# A minibinder at the sheet edge of a bacterial thioesterase

The target is a bacterial thioesterase, an enzyme that hydrolyzes thioester bonds. Its site for the binder is an exposed β-strand, together with the neighboring helix and loops.

Target sequence: MAFVSSFRHHVRSYELDPYGHVNNAVHMQWLEHGRSRLLQDKGFDFTNVEDRWGVRFVTASVKIDYKASLLLDDDVEVTTTVARFGRTSVTLQQQIVRRDPDGSRTLAGAGQCVIVFTDPTMTQPVPIPDGFKELYA

The starting design, an 86-residue minibinder: GSLPDGAEYFAYQFSHRGEAYVLFILYINGRAEFAAVVKASVVPSVFSPEDEVKRIPEARRLDVEEVRKYDEIDDVIEWVKEVIDQ

Structure prediction before any mutation:
Amino acid sequence: MAFVSSFRHHVRSYELDPYGHVNNAVHMQWLEHGRSRLLQDKGFDFTNVEDRWGVRFVTASVKIDYKASLLLDDDVEVTTTVARFGRTSVTLQQQIVRRDPDGSRTLAGAGQCVIVFTDPTMTQPVPIPDGFKELYA
Amino acid sequence: GSLPDGAEYFAYQFSHRGEAYVLFILYINGRAEFAAVVKASVVPSVFSPEDEVKRIPEARRLDVEEVRKYDEIDDVIEWVKEVIDQ
Repeated sequence: MAFVSSFRHHVRSYELDPYGHVNNAVHMQWLEHGRSRLLQDKGFDFTNVEDRWGVRFVTASVKIDYKASLLLDDDVEVTTTVARFGRTSVTLQQQIVRRDPDGSRTLAGAGQCVIVFTDPTMTQPVPIPDGFKELYA
Repeated sequence: GSLPDGAEYFAYQFSHRGEAYVLFILYINGRAEFAAVVKASVVPSVFSPEDEVKRIPEARRLDVEEVRKYDEIDDVIEWVKEVIDQ
């Protein structure tokens, strides 16, 4: 079974544009937090990953599909999974799901993000360290 | 700002001639409506939203009609490299 990292969030008024919809930048912030949670769920953060394996992360690409608008007081769940490993990279699949009051769920956004492992100077891609893939197997 | 339902926003970092760039494309209803390329040193990350990218003076706006000619992002990136070289 694939590991799924998730967190829940209640939409706040300061996350809205003047028309009452969640700002596109806020979606990106939620997805970034979800990627941090993926590490935290396994006892890591960006600092101790470097201490443990001598690597840093660079975000090489992101695609975000905005599927449905989000409004004040919406309840969302953000999920993050590993879709695949390359030699120096990991592809993550992320979702923002609105939990509707009637118990139904609506996909509000979908993201795909490619992260490259680098040396500490962030100038050279490096192979995924031994043991990292096993965290998410 | 917010985007209409069904919008797709793409950002891809690539290297060309020893420089790092980020290509930003916004698709609405399957059509490219905004595209720009900027040196990665000028933009904080690939997560910069399109309304912030539009305000970057160093960002080079790209002709969306040319972007629309390509089905694959890799082909758009190769075209953008030619644009950068001009």

The binder's first strand pairs with the target strand from A60 to Y66. Its N-terminal loop reaches target D17 and N24, while a second loop, around binder residues 46 to 49, lies against target T59 and the target helix bearing A25, M28 and R35.

All structures and outcomes here are computed predictions, with no laboratory measurement behind them. Each variant is made from and compared with the baseline, the best design up to that point.

## The paired strand and its flanks

The first variant is A11M, at an alanine whose backbone hydrogen-bonds to that of target V62. Predicted affinity falls. The binder can no longer be placed with confidence, so the cause is uncertain, but a long methionine may not fit where the strands come together.

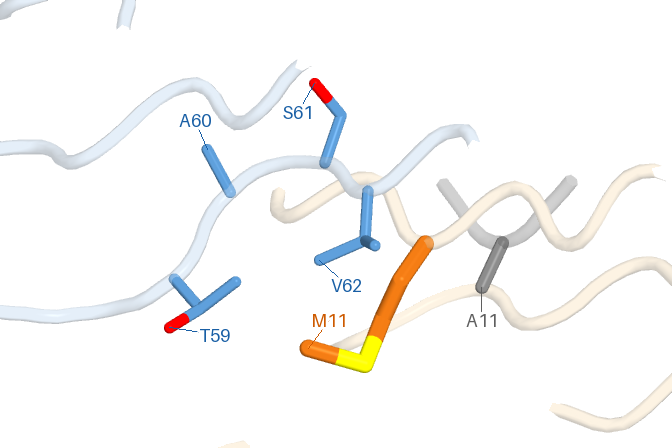
Binder mutation A11M, with the old side chain in gray, the new one in orange, and target T59, A60, S61 and V62 in blue. The close-ups each come from a single predicted structure, whose polar contacts are dashed; the description keeps to bonds found in a majority of the models.

D51H changes an aspartate in the binder's first helix that only grazes target N24. The mutation is predicted to be damaging, and no reliable binding mode emerges. So faint a contact does not explain the loss; the aspartate may instead stabilize the start of its own helix.

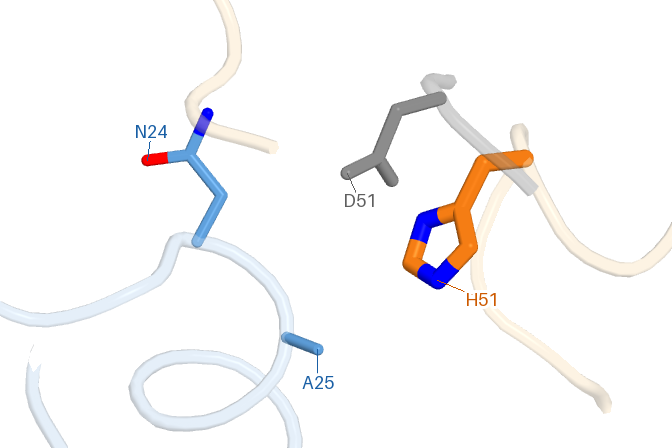
Binder mutation D51H near target N24 and A25.

Binder Y9 rests against target M28 and pairs through its backbone with target I64. With Y9Q, predicted affinity falls and the binder's position becomes uncertain. Glutamine can make the same backbone bonds, which suggests that the missing ingredient is the aromatic ring.

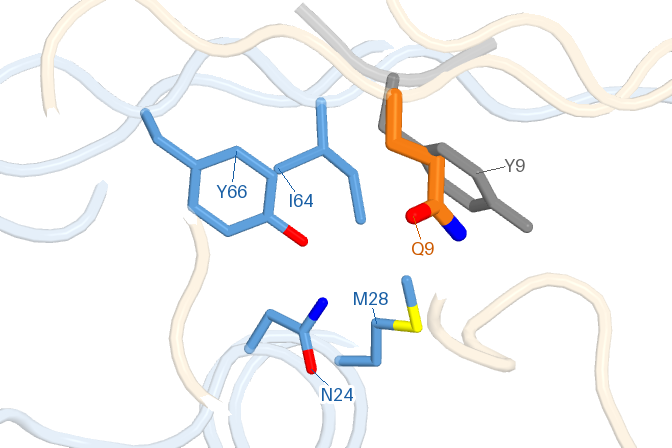
The Y9Q variant laid onto the earlier design's pose, with target N24, M28, I64 and Y66.

V46S puts a serine in the second loop, where valine contacts target T59. This is predicted to be damaging, and the starting design remains the baseline. The modelled complex is poorly defined, perhaps because a small polar residue lacks the nonpolar surface needed to seat the loop.

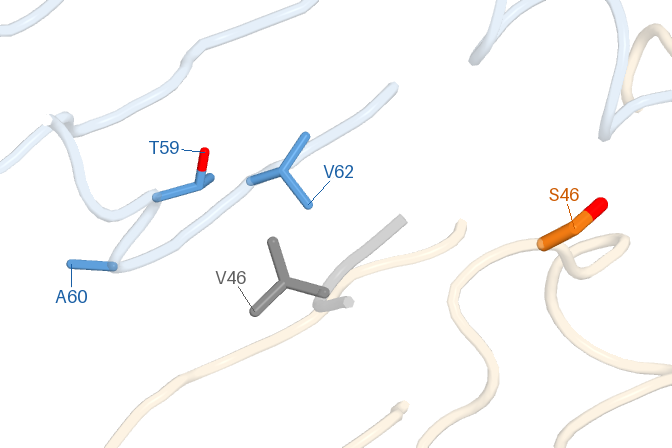
The V46S variant superposed on the earlier design's pose, beside target T59, A60 and V62.

## Around target K63 and D65

F10E/E50V replaces both a phenylalanine lying against target K63 and a glutamate that hydrogen-bonds to target N24. Predicted affinity rises sharply, and the pair enters the baseline. Binder E10 still lies against the lysine, V50 only brushes target N24, and binder F47 loses contact with target M28. A long acidic side chain plausibly suits the lysine better than a ring does, but the two mutations arrive together and neither can be given the credit alone.

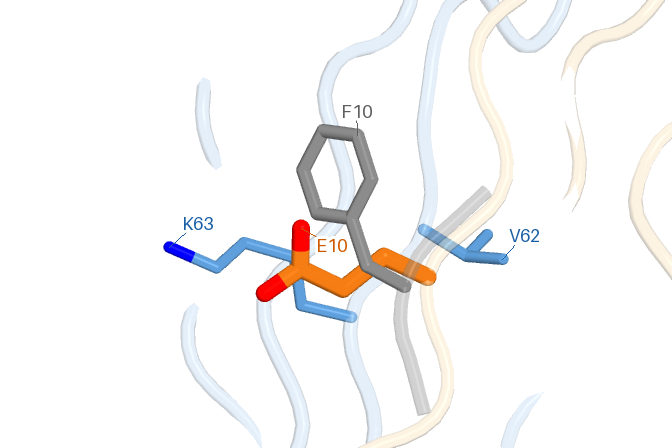
Binder mutation F10E beside target V62 and K63.

In E8Y/S48W, the outgoing glutamate sits against the similarly charged target D65, while the serine makes glancing contact with target M28. The combination is predicted to be damaging. Binder Y8 spreads over target K63, I64 and D65, and W48 hardly engages the methionine. Tyrosine may be too bulky for this polar patch, although this variant cannot separate its effect from the tryptophan's.

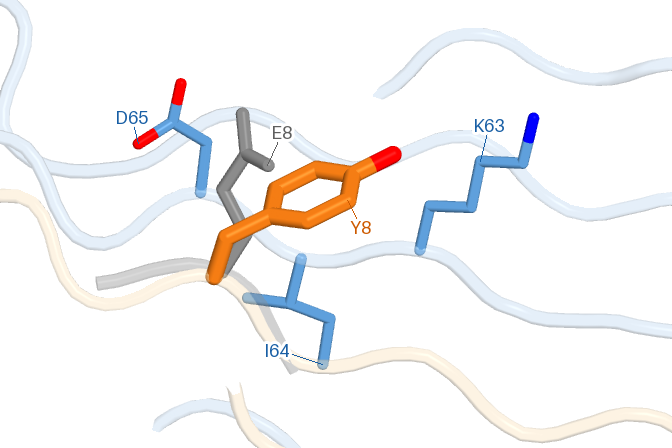
Binder mutation E8Y with target K63, I64 and D65.

E8T changes only that glutamate next to target D65. Predicted affinity rises, and the mutation is carried forward. The threonine contacts target K63 and hydrogen-bonds to target D65, so a likely repulsion gives way to a favorable polar interaction. Its compact, β-branched side chain also suits a strand.

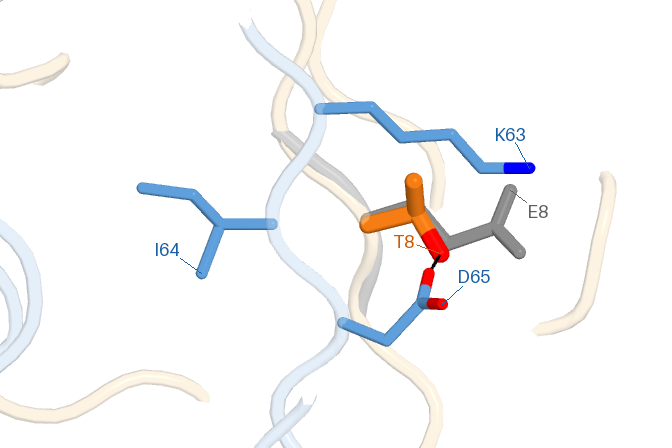
Binder mutation E8T with target K63, I64 and D65.

## The N-terminal loop and adjoining strand

Binder S2 hydrogen-bonds to target D17 through both backbone and side chain. When S2I removes the hydroxyl, predicted affinity falls. Isoleucine leans on target D17 and Y19 without those bonds, and nonpolar contact is probably a poor exchange beside a carboxylate.

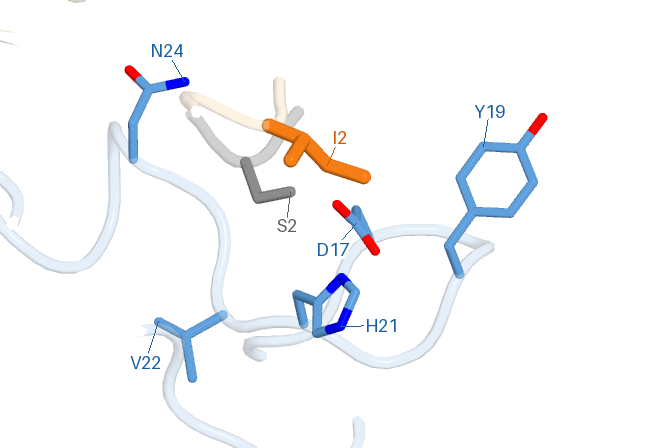
Binder mutation S2I among target D17, Y19, H21, V22 and N24.

E10R reverses the charge of the residue lying against target K63. The reversal is predicted to be damaging. Arginine keeps that contact, while elsewhere binder V46 comes away from target V62. Repulsion between neighboring positive charges is the simplest interpretation.

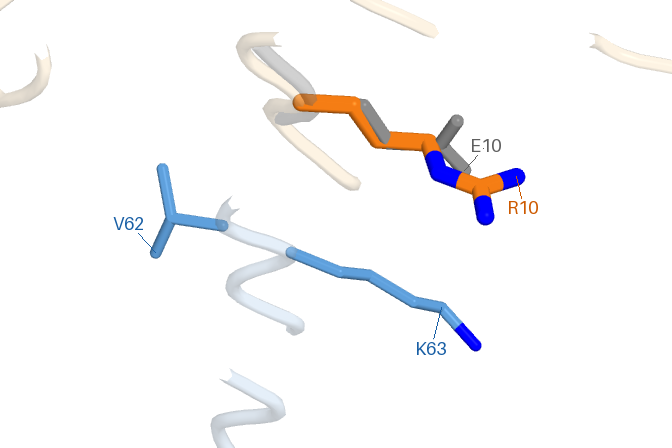
Binder mutation E10R beside target V62 and K63.

D5N neutralizes a loop aspartate that touches target K67. Predicted affinity is essentially unchanged, so the baseline keeps D5. Asparagine contacts target K67 and A68 and hydrogen-bonds to the backbone of target S69, and binder G1 gains a backbone hydrogen bond to target N23. These peripheral bonds may do little more than replace bonds to water.

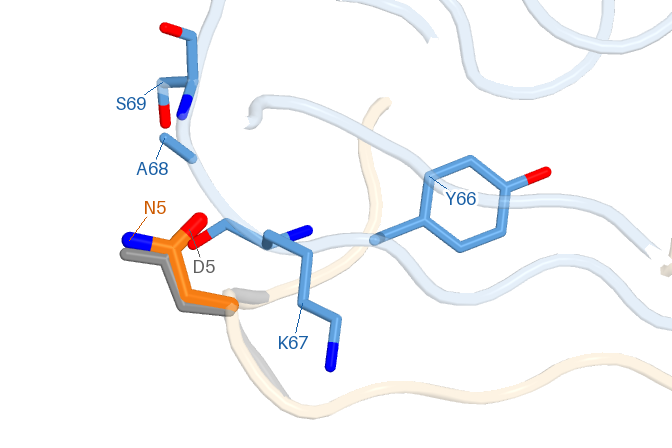
Binder mutation D5N alongside target Y66, K67, A68 and S69.

Y9R puts arginine in place of the tyrosine covering target M28. Predicted affinity falls steeply, leaving no dependable model of the complex. Taken with Y9Q, this suggests that a flexible polar side chain cannot stand in for the ring on this largely nonpolar surface.

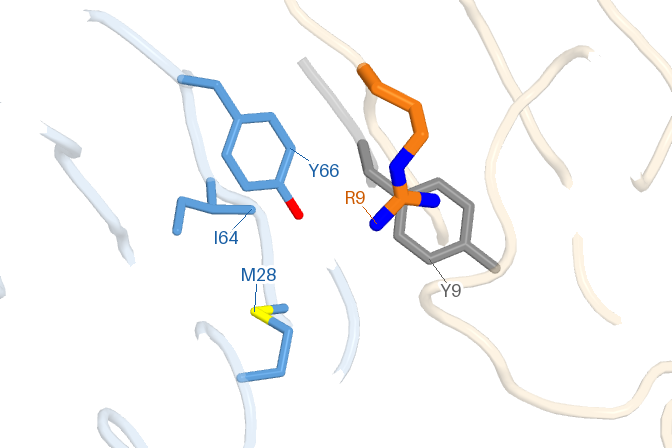
Binder mutation Y9R with target M28, I64 and Y66.

L3F/E10P alters a leucine nestled against target N24 and Y66, along with the glutamate beside target K63. The pair is predicted to be severely damaging, and the binder finds no convincing placement. Proline is a natural suspect because it lacks an amide hydrogen and distorts strands, but phenylalanine could also crowd the leucine's niche.

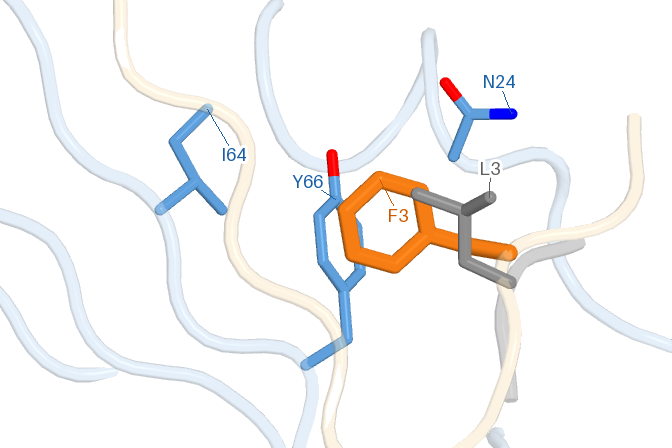
Binder mutation L3F near target N24, I64 and Y66, with the variant laid onto the earlier design's pose.

## The loop over the target helix

S48W is now made alone, at the serine that skims target M28. It is predicted to be tolerated, with no real gain, and is not kept. Even tryptophan scarcely reaches the methionine, so this position seems to have room to spare. That points to E8Y as the likelier liability in E8Y/S48W, although the baseline has since changed.

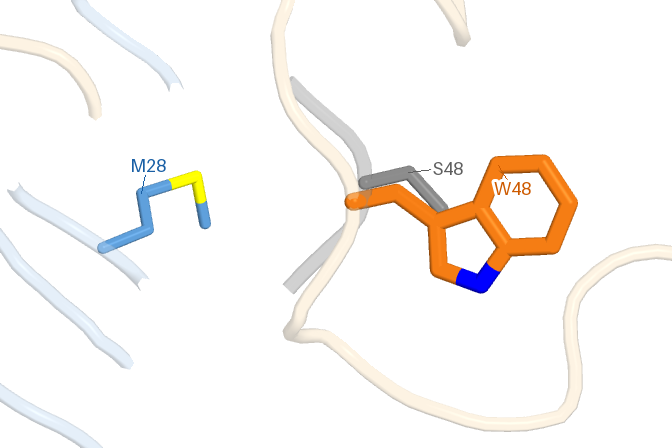
Binder mutation S48W near target M28.

Next door, P49W replaces a proline that sits on target A25 and M28. Predicted affinity falls. Tryptophan keeps only the alanine contact, while binder V46 loses target V62 and binder F47 loses target R35. Exchanging a small, rigid residue for a bulky one appears to displace the whole loop.

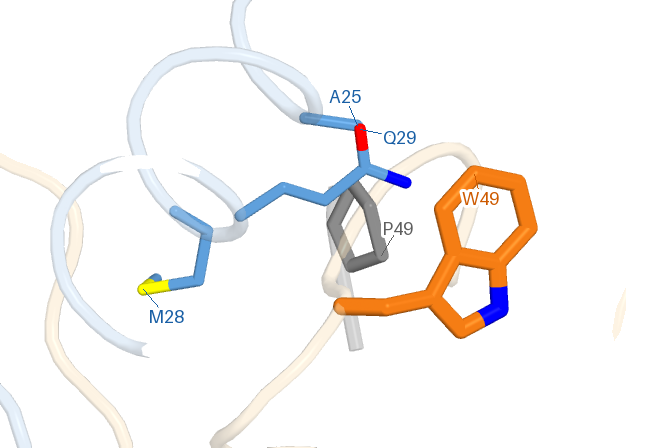
Binder mutation P49W with target A25, M28 and Q29, the old binder laid onto the new pose.

## The strand from target A60 to K63

Binder Q13 pairs with target A60 through the backbone. Q13L is predicted to be advantageous and joins the baseline. Leucine preserves the pairing and also packs against the alanine, whose methyl group is presumably better matched by a hydrocarbon than by an amide.

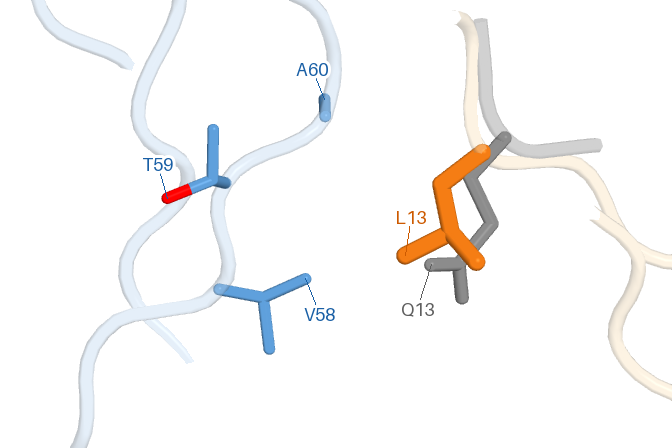
Binder mutation Q13L beside target V58, T59 and A60.

Y12T/D51L changes a tyrosine resting on target S61 and the helix aspartate at the fringe of target N24. Together they lower predicted affinity. Binder T12 maintains the serine contact, whereas L51 has no persistent partner on the target. Either the smaller strand residue or the missing aspartate could be responsible on this evidence.

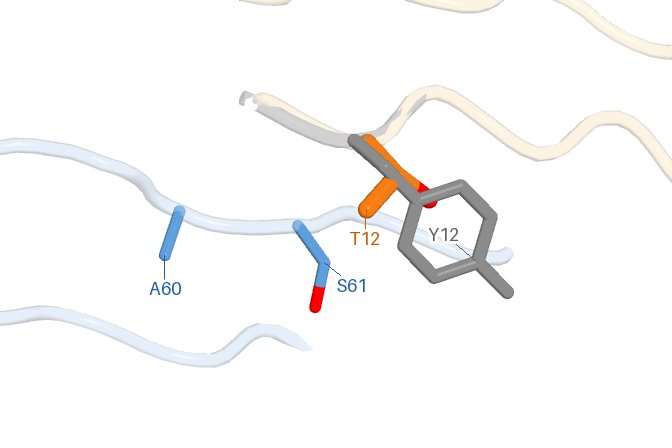
Binder mutation Y12T, from Y12T/D51L, with target A60 and S61.

E10D shortens the acidic side chain against target K63 by one methylene. Predicted affinity falls a long way. Aspartate still touches the lysine, so the contacts do not account for the loss. Negative charge alone seems insufficient; glutamate's longer reach, or aspartate's poor fit to strand geometry, may make the difference.

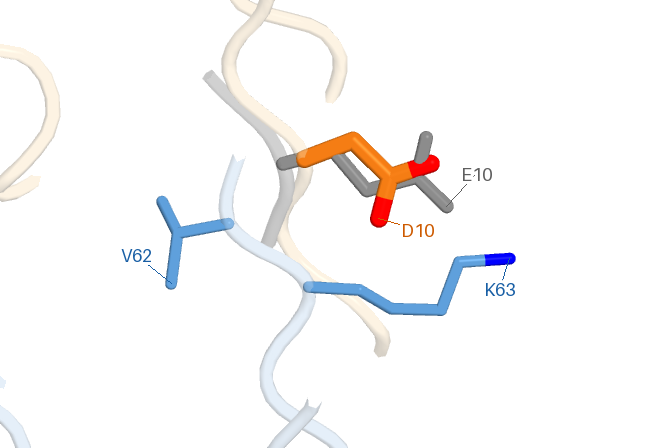
Binder mutation E10D beside target V62 and K63.

Y12T by itself removes the ring lying on target S61. Predicted affinity holds about level, and the baseline retains tyrosine. Threonine reaches the same serine, so the ring appears dispensable. This implicates D51L in the loss with Y12T/D51L and, like D51H, suggests a role for the aspartate beyond its slight target contact.

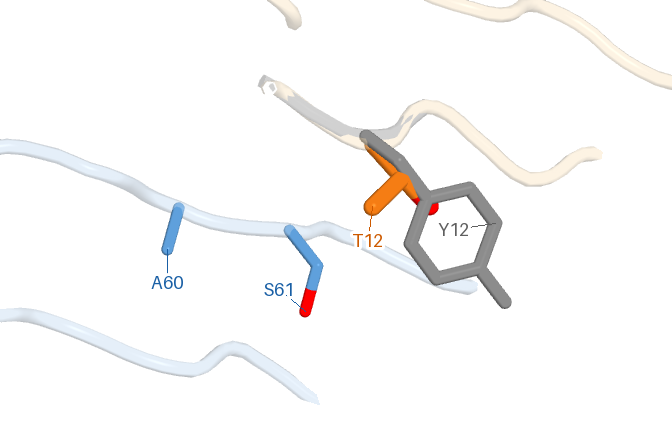
Binder mutation Y12T with target A60 and S61.

## Beside target E32 and R35

F47N/S48V replaces a phenylalanine that contacts target E32, R35, T59 and V62, plus the serine at the edge of target M28. Predicted affinity rises substantially, and both mutations are kept. Binder N47 lies against target E32 and hydrogen-bonds to target R35, while V48 remains marginal to the interface. Binder V46 gains contact with target S61, and binder P49 loses target M28. An amide probably suits this charged face of the helix better than a phenyl ring, but valine may help shape the loop, and neither mutation is tested alone.

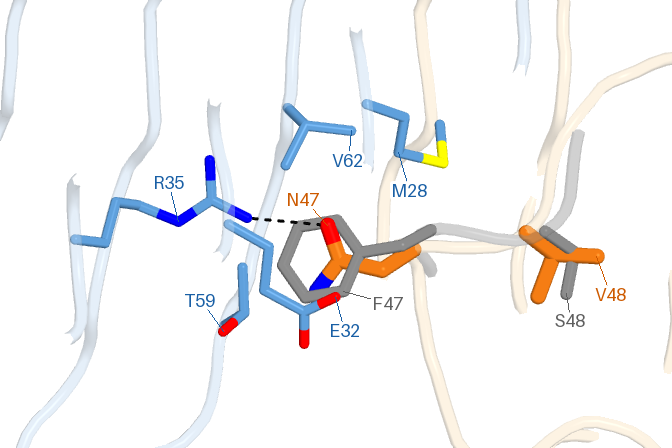
Binder mutations F47N/S48V with target M28, E32, R35, T59 and V62.

## The interface as a whole

The best design carries E8T/F10E/Q13L/F47N/S48V/E50V. Its predicted affinity is far above that of the start, and its interface is modelled with confidence.

Its sequence: GSLPDGATYEAYLFSHRGEAYVLFILYINGRAEFAAVVKASVVPSVNVPVDEVKRIPEARRLDVEEVRKYDEIDDVIEWVKEVIDQ

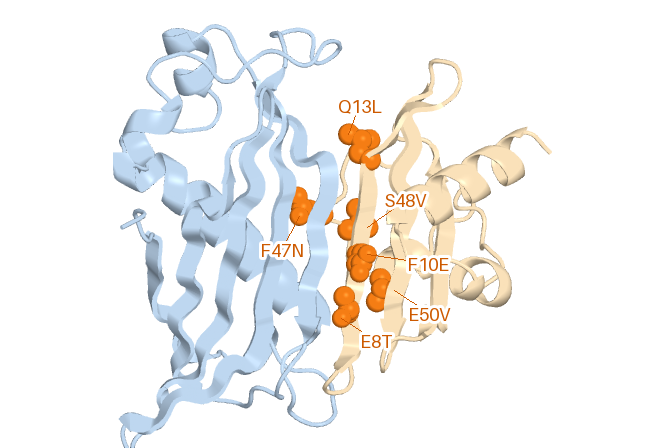
The whole final complex, with the target in pale blue, the binder in pale orange, and side chains that differ from the start as orange spheres.

The predictions favor a binder that extends the target's sheet, with binder residues 6, 7, 9, 11 and 13 pairing through their backbones along target Y66, I64, V62 and A60. On that binder strand they prefer an aromatic ring at 9 over target M28, a small alanine at 11 and a nonpolar leucine at 13. On its other face, threonine at 8 offers target D65 a hydrogen bond, and glutamate is the best residue tried at 10, beside target K63. Position 12 accepts tyrosine or threonine.

In the binder's loops, the favored arrangement has serine at 2 bonding to target D17, valine at 46 against the target strand and proline at 49 on target A25. Asparagine at 47 meets target E32 and R35, though its support comes only in combination with valine at 48, just as valine at 50 is supported only with the change at 10. Aspartate at 51 is worth keeping despite its sparse contact.

The predictions argue against placing like charges beside target D65 or K63, adding bulk at binder positions 11 and 49 and probably 8, making 9 or 46 more polar, or putting a hydrophobic residue at 2. They also disfavor aspartate at 10 and, less certainly, proline within the paired strand.